Client: My target is a flowering-plant protein with an alpha-amylase/branching enzyme C-terminal all-beta domain. The site is a face of beta strands, with helices and loops alongside, and my binder is a nanobody.

Target sequence: MVKNDQKSKDMMRIEESHNILSSEPPNVHHISDSNMIISYKRGQLLFVFNFHPTTCYKTYTIGVEEAGEYQLILDTDEASYGGHGLLREDQYLQRTNTKRADGFRNSLEVVLPRRSAQVYKLTRILTT

Starting nanobody: EVQLVESGGGLVQAGGSLRLSCVASGIILKNLPLAWYRQPPGNERDWVATIFLEITLYADSVKGRFTVSRDNAKNTLYLQMNSLEPEDTATYYCWDLRFDIWGQGTLVTVSS

Structure prediction before any mutation:
Amino acid sequence: MVKNDQKSKDMMRIEESHNILSSEPPNVHHISDSNMIISYKRGQLLFVFNFHPTTCYKTYTIGVEEAGEYQLILDTDEASYGGHGLLREDQYLQRTNTKRADGFRNSLEVVLPRRSAQVYKLTRILTT
Amino acid sequence: EVQLVESGGGLVQAGGSLRLSCVASGIILKNLPLAWYRQPPGNERDWVATIFLEITLYADSVKGRFTVSRDNAKNTLYLQMNSLEPEDTATYYCWDLRFDIWGQGTLVTVSS
Repeated sequence: MVKNDQKSKDMMRIEESHNILSSEPPNVHHISDSNMIISYKRGQLLFVFNFHPTTCYKTYTIGVEEAGEYQLILDTDEASYGGHGLLREDQYLQRTNTKRADGFRNSLEVVLPRRSAQVYKLTRILTT
Repeated sequence: EVQLVESGGGLVQAGGSLRLSCVASGIILKNLPLAWYRQPPGNERDWVATIFLEITLYADSVKGRFTVSRDNAKNTLYLQMNSLEPEDTATYYCWDLRFDIWGQGTLVTVSS
């Protein structure tokens, strides 16, 4: 079965341009068996996976180490990739809040489409 | 190019066992989340299991019967299926959500 090659190329380009070392273990941020969510950080990139075949999460909390701004730079659910385009443009930039989650003092609220992978880039650190 | 090839399906009686394999090329499976999904005849695809680093997650319907594992030297993902039930009949796929790719699938038929 032929897949959307552009999606794969864009993901590979992101990993290459951010100098992510494949041999380094990712820094796990969130694991939920019941919600079928995994999130981890590699370099400045936060990866979020929703494995659920049918459930989309309109508000999902993920703990993050760095307080700051996180920009969505890839979403496999985008309409340009043949997805449903669940996210609105005003949801592409997320700022942390001080709600503790996943053992971190900071968290993000994100939208997670079903059977999707998303990549957020930490673009600004808020030092406090 | 990234490619995933599933194998190991077949016909088995209830209570039996099968081991499925997924061989990857174009990506290295170590340290990355990989999943098994299945599609029963006439139904939507369901999540079965995910492996990520040393972490394994399972759907409730397969816990205790199925085991997901990875052989990094062979760049291969496995699904060991024990105590199979007729409800486990489906085409099984390995799936990498980052690239939204899966193989052709491997059919498992469990007869009563």

How do they meet?

Consultant: All structures and binding effects here are computed predictions, not measurements. Numbering is sequential along each chain, not an antibody scheme. The binder's CDR1 and CDR2 cover a hydrophobic patch including target I31, I38, F49 and F51, while CDR3 reaches target R115 and the helical stretch from K7 to E15. We compare each mutant with the reference, the best design so far.

Client: Does L97->E + F99->M, in CDR3, weaken or strengthen the association?

Consultant: It is predicted to weaken it. E97 gains a hydrogen bond to the backbone of target S116, but puts a charge against target F49 and F51, which may be costly. M99 keeps the phenylalanine's packing but loses its backbone hydrogen bond to target S8.

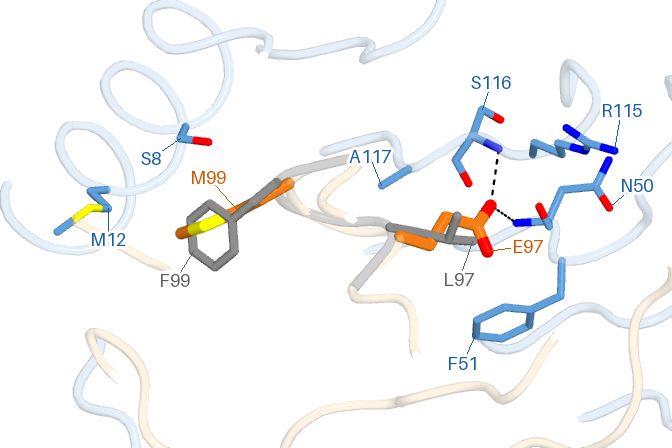
L97->E + F99->M near target S8, F51 and S116, with old side chains gray, new ones orange and target residues blue. The close-ups each come from a single predicted structure, whose polar contacts are dashed; the description keeps to bonds found in a majority of the models.

Client: How does Y58->T + R98->F compare with the reference?

Consultant: It probably outperforms it, and both substitutions carry forward. In CDR3, F98 gives up arginine's salt bridge to target E15 and lies against target M11 and I20, plausibly a good setting for a nonpolar ring. In CDR2, T58 grazes target D33, where tyrosine had no stable contact. Either could be responsible.

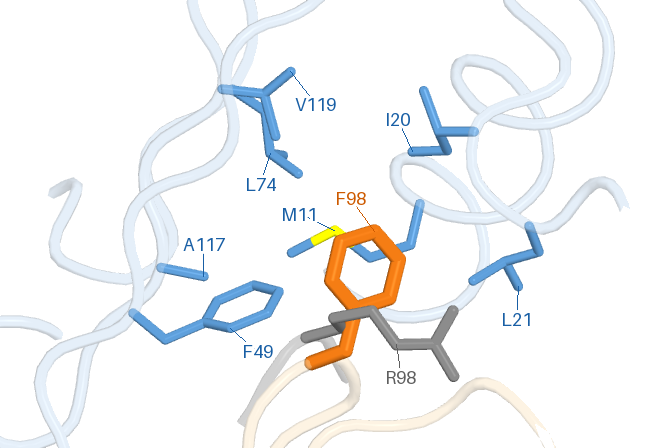
R98->F with target M11, I20 and F49.

Client: True or false: with N31->D + F98->M, the binder no longer binds as well.

Consultant: True, it is predicted to bind less well. In CDR1, D31 trades a hydrogen bond to the backbone of target L21 for a salt bridge with target R42. M98 moves from target M11 and I20 to F47 and F49. The new charge pair apparently cannot offset what is lost.

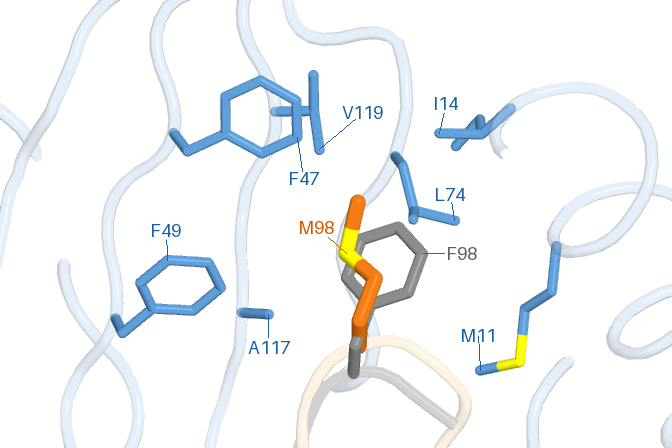
F98->M with target M11, F47 and F49.

Client: Is the association stronger or weaker with P33->L + T50->S?

Consultant: Much weaker, in the prediction. L33 in CDR1 still touches target F49 and F51, and S50 in CDR2 still touches F51, but the binder shifts and its A35 loses F51. Proline's rigid ring may help hold CDR1 in shape.

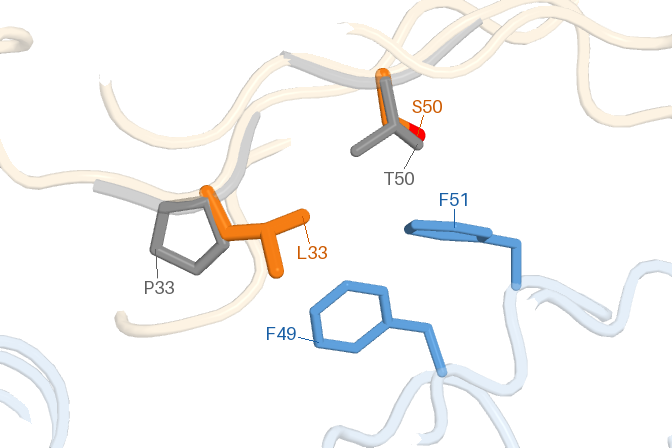
P33->L + T50->S by target F49 and F51, with the old binder laid onto the new pose.

Client: Evaluate W95->Q + D100->W, both in CDR3.

Consultant: It probably underperforms the reference. Q95 loses tryptophan's packing on target F51 and R115. W100 exchanges a salt bridge with target K7 for contacts including F49 and L74. The binder repositions, pulling its P33 off target F49 and F51, so the added bulk may come at the central patch's expense.

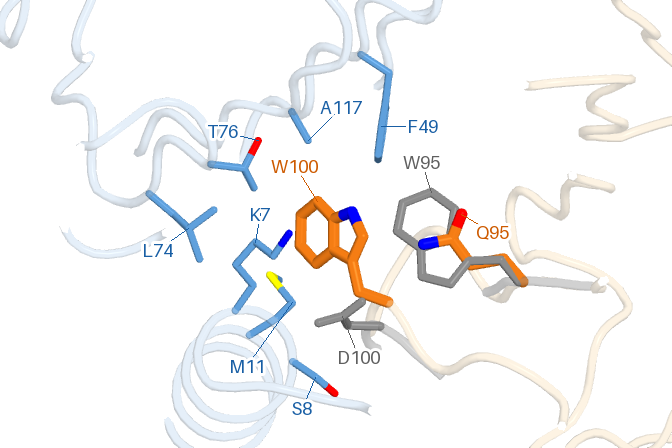
W95->Q + D100->W near target K7, F49 and L74, with the old binder overlaid on the new pose.

Client: True or false: N31->D + L57->F reduces binding.

Consultant: True, according to the prediction. D31 again swaps the hydrogen bond to target L21 for a salt bridge with R42. In CDR2, F57 adds target I31 and S32 to leucine's contacts, but binder W95 loses target F51. Both mutants carrying D31 fall behind, making it a suspect.

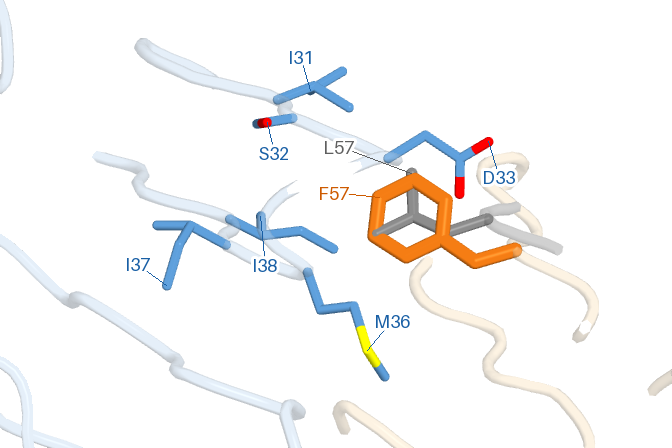
L57->F with target I31, S32, D33, M36 and I38.

Client: Does P33->Y + D100->Q weaken or strengthen the association?

Consultant: It is expected to weaken it greatly, and no reliable binding arrangement emerges. I infer that tyrosine may be too large for proline's place against target F49 and F51, while neutral glutamine cannot keep the salt bridge to target K7.

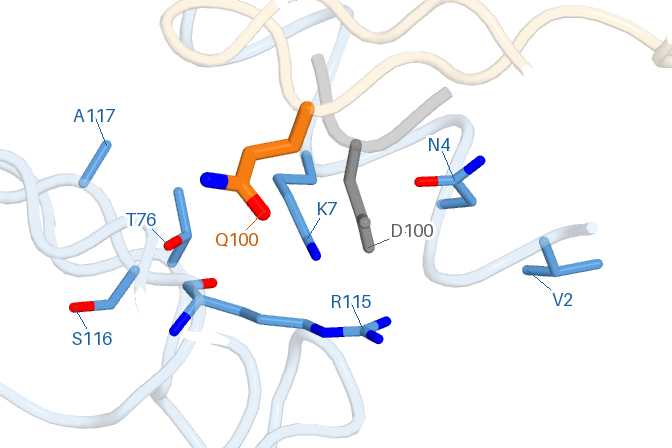
D100->Q near target N4, K7 and R115.

Client: How would you rate P33->T + L53->I?

Consultant: It probably falls far below the reference. T33 still meets target F49 and F51, while I53 in CDR2 leaves target P26 and only brushes R42. The binder shifts, and its A35 again loses target F51. Even a small replacement may lack the shape proline provides.

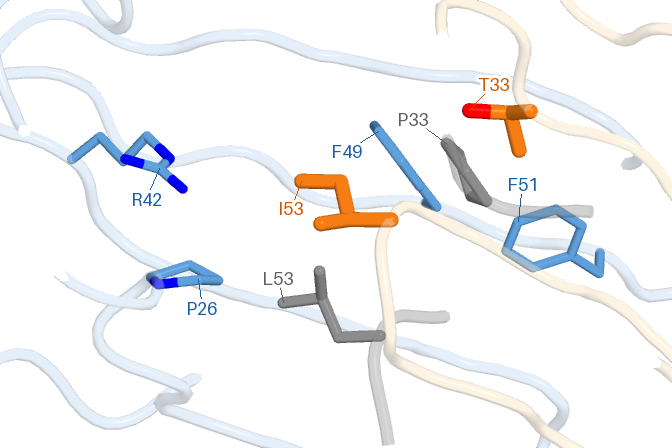
P33->T + L53->I with target P26, R42, F49 and F51.

Client: True or false: I55->V + L97->F costs binding.

Consultant: True, and the predicted loss is large. The shorter V55 in CDR2 keeps target I31 but loses V28 and I38. F97 retains leucine's contacts and adds target R115, which binder W95 then loses. The ring may crowd its neighbors.

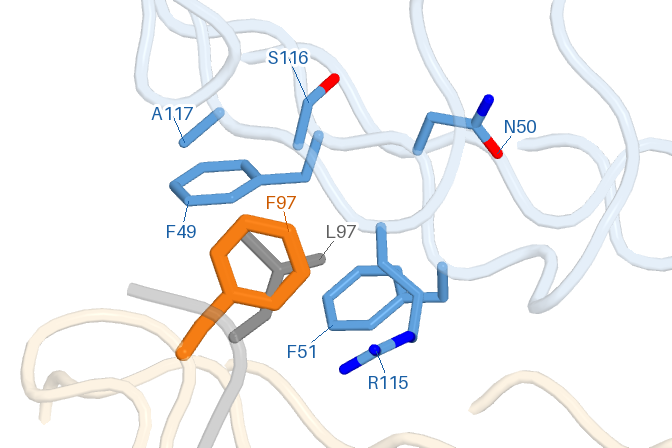
L97->F with target F49, F51, R115, S116 and A117.

Client: Does P33->R + F98->S strengthen or weaken the association?

Consultant: The prediction is a sharp weakening, with no dependable placement of the binder. Arginine would bring a long, charged side chain to target F49 and F51, which seems a poor fit. Serine also removes the ring that lay against target M11 and I20.

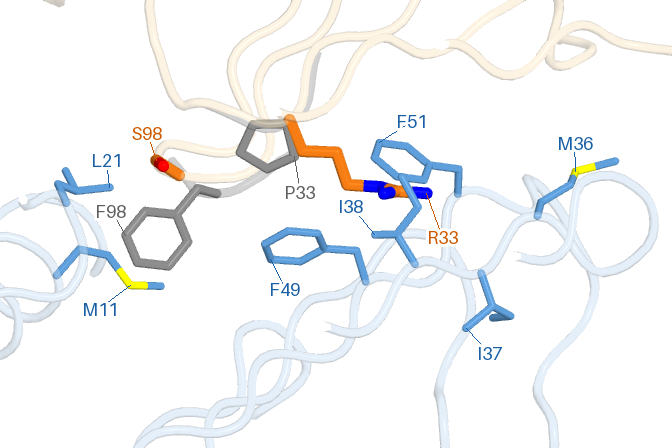
P33->R + F98->S laid onto the earlier pose, near target M11, F49 and F51.

Client: Evaluate L32->R + L57->M against the reference.

Consultant: It probably outperforms it, and becomes the new reference. M57 keeps target D33, M36 and I38 and adds I31, I37 and F51. R32 in CDR1 gives up leucine's contact with target L21 and finds no lasting partner. A flexible methionine following the hydrophobic surface is the more visible explanation, though its effect is not isolated.

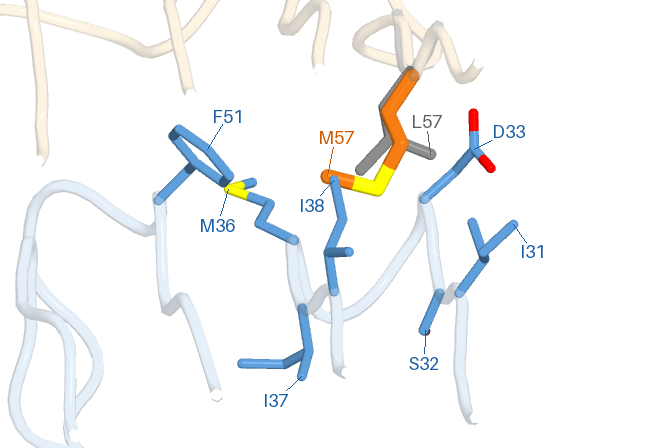
L57->M with target I31, M36, I37, I38 and F51.

Client: True or false: with R32->L + L97->T, the binder holds on less well.

Consultant: True, as modelled. L32 regains target L21, but the shorter, more polar T97 keeps only target F49 and F51, losing S116 and A117. The binder moves and its F52 loses target F49. Threonine may underfill leucine's space.

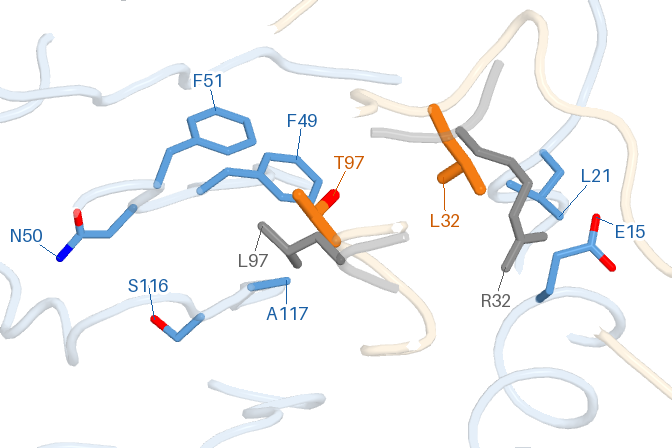
R32->L + L97->T with target L21, F49, F51, S116 and A117.

Client: Which way does R32->H + P33->M move the association?

Consultant: Toward much weaker predicted binding. H32 picks up target L21, and M33 adds target I38 to F49 and F51. However, binder A35, I55 and M57 lose target F51, I38 and M36, respectively. Replacing proline again appears to unsettle the surrounding packing.

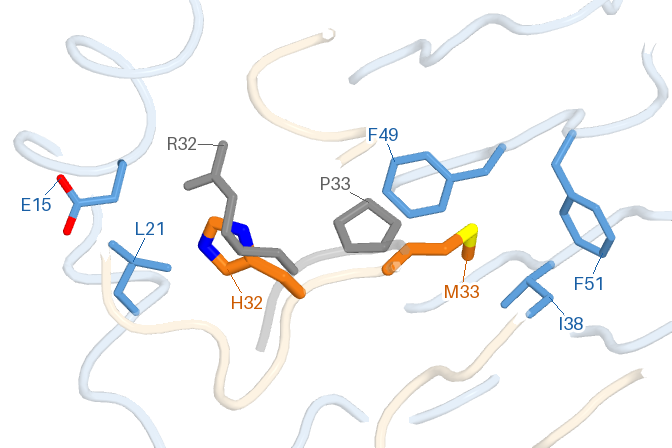
R32->H + P33->M with target L21, I38, F49 and F51.

Client: How does A35->V + F99->Y measure up?

Consultant: It probably beats the reference, so both substitutions stay. V35 in CDR1 offers target F51 a larger nonpolar side chain. F99 touched only target S8, whereas Y99 also reaches N4 and D5, with a backbone hydrogen bond to N4. Tyrosine plausibly suits that polar stretch of helix. Binder R32 also gains target M12.

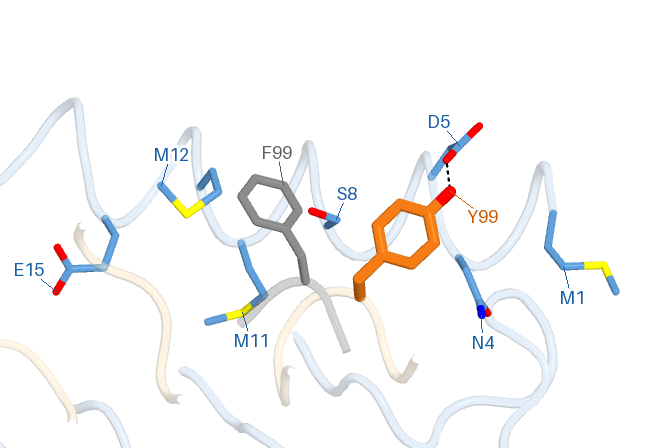
F99->Y with target N4, D5 and S8.

Client: True or false: T58->Q + Y99->F leaves the binder binding less well.

Consultant: True, by prediction. Q58 loses the backbone hydrogen bond that T58 makes to target D33 in this reference. F99 retreats to target S8 alone, losing N4 and D5. That supports a role for tyrosine's hydroxyl, though the loss at 58 could matter as much.

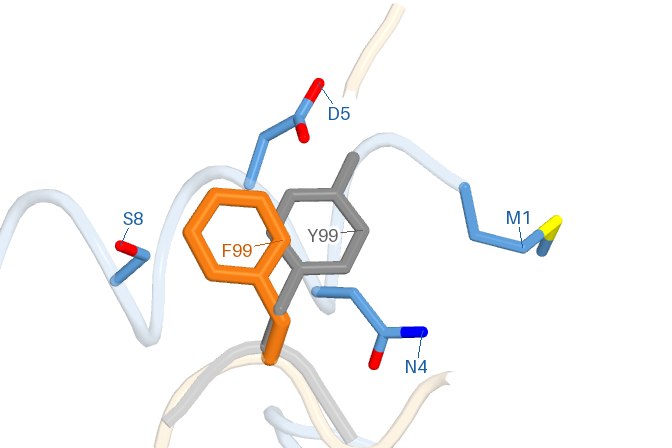
Y99->F with target N4, D5 and S8.

Client: Does M57->P + L97->W weaken or strengthen the association?

Consultant: It likely weakens it severely, leaving no credible docked structure. Proline could distort CDR2 and would lack methionine's reach across target I31, M36 and I38. Tryptophan may be too bulky for leucine's spot between target F49, F51 and R115.

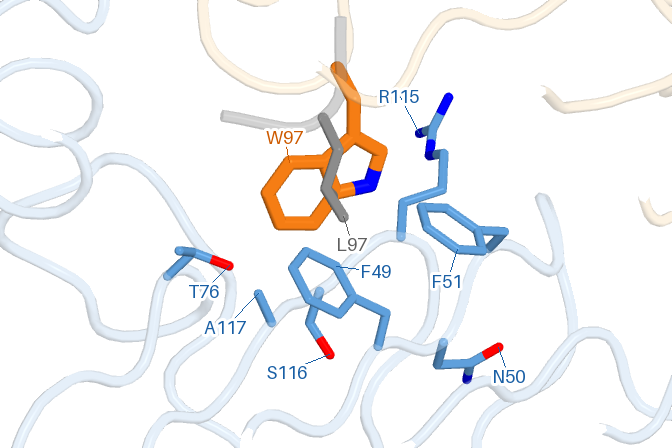
L97->W near target F49, F51 and R115.

Client: Assess L97->F + Y99->D.

Consultant: It probably does far worse than the reference. F97 touches the same target residues as leucine, but binder Y37 loses target R115. D99 keeps the backbone hydrogen bond to target N4, yet loses the ring's packing and sits near the like-charged target D5. Crowding and repulsion may both contribute.

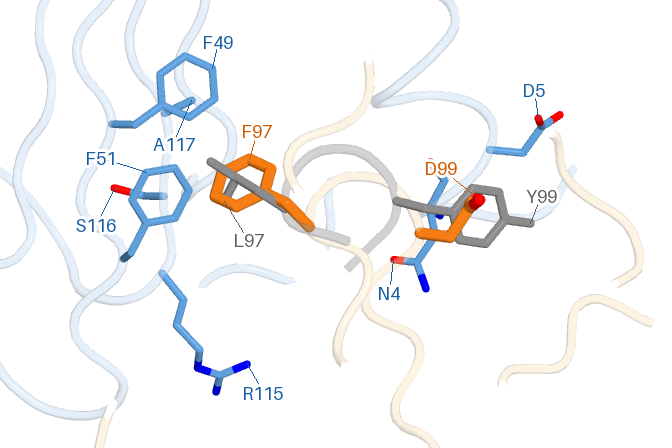
L97->F + Y99->D with target N4, D5, F49, F51 and R115.

Client: True or false: L53->V + F98->G lowers binding.

Consultant: False, it is predicted to bind about as well, and the reference is unchanged. V53 keeps target P26. G98 loses the ring's packing on target M11, M12 and F49, leaving only glancing contacts. The binder shifts and its R32 forms a salt bridge with target E15, which may compensate. A ring at 98 therefore seems dispensable here.

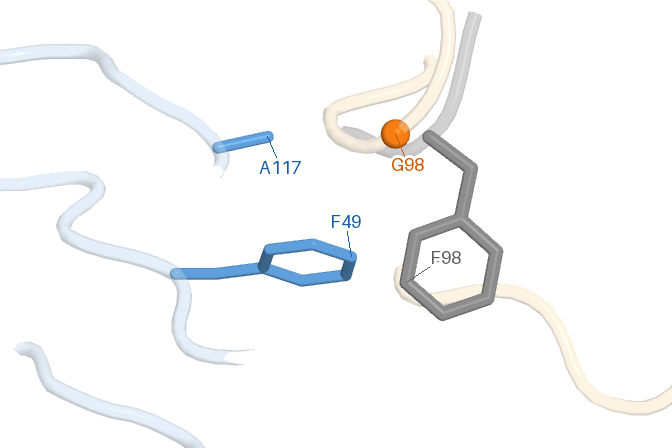
F98->G by target F49 and A117, with the old binder laid onto the new pose.

Client: Does F52->Y + D100->E strengthen or weaken the association?

Consultant: It is computed to weaken it. Y52 in CDR2 keeps target Y40 and F49 and adds hydrogen bonds to E15 and Y40. The longer E100 keeps the salt bridge to target K7, but loses the one to R115 and the backbone hydrogen bond to N4. Aspartate's shorter reach may fit better between those partners.

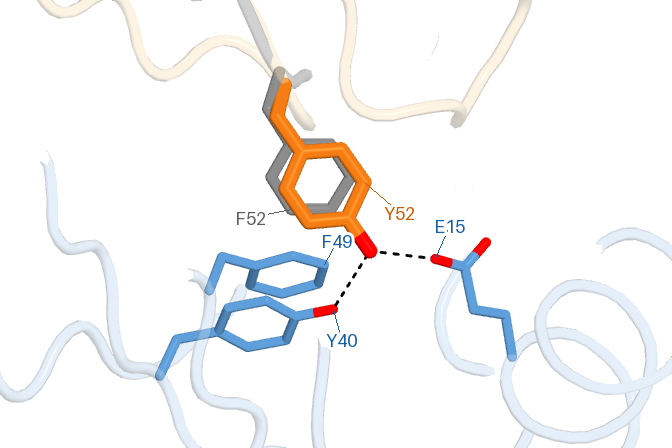
F52->Y with target E15, Y40 and F49.

Client: Which design comes out best overall?

Consultant: The one with L32->R + A35->V + L57->M + Y58->T + R98->F + F99->Y. It is predicted to bind far better than the start, with a confidently modelled interface.

Final nanobody: EVQLVESGGGLVQAGGSLRLSCVASGIILKNRPLVWYRQPPGNERDWVATIFLEITMTADSVKGRFTVSRDNAKNTLYLQMNSLEPEDTATYYCWDLFYDIWGQGTLVTVSS

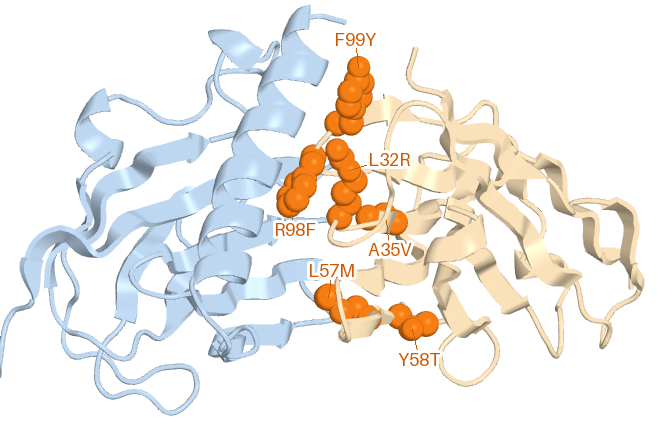
The final complex, with the target pale blue, the binder pale orange and side chains that differ from the start as orange spheres.

Client: So what does this target want from a binder?

Consultant: The predictions favor closely fitted nonpolar side chains around target F49 and F51, supplied by binder P33, V35, F52 and L97, along with T50. Every mutant replacing P33 fares far worse, and every one replacing L97 falls behind. They also favor flexible M57 across target I31, M36 and I38, and W95 against target R115.

Around that core, they favor polar partners: binder T58 and K63 at target D33, R32 at target S8, Y99 along target N4 and D5, and the short acid D100 between target K7 and R115. Binder F98 covers target M11 and M12, but appears more negotiable.

They argue against replacing the binder's proline at 33, putting a ring or a polar group at 97, or placing an acid at 31 or 99. Because the substitutions come in pairs, each single-position preference is an inference, and an added salt bridge or hydrogen bond is no guarantee of better predicted binding.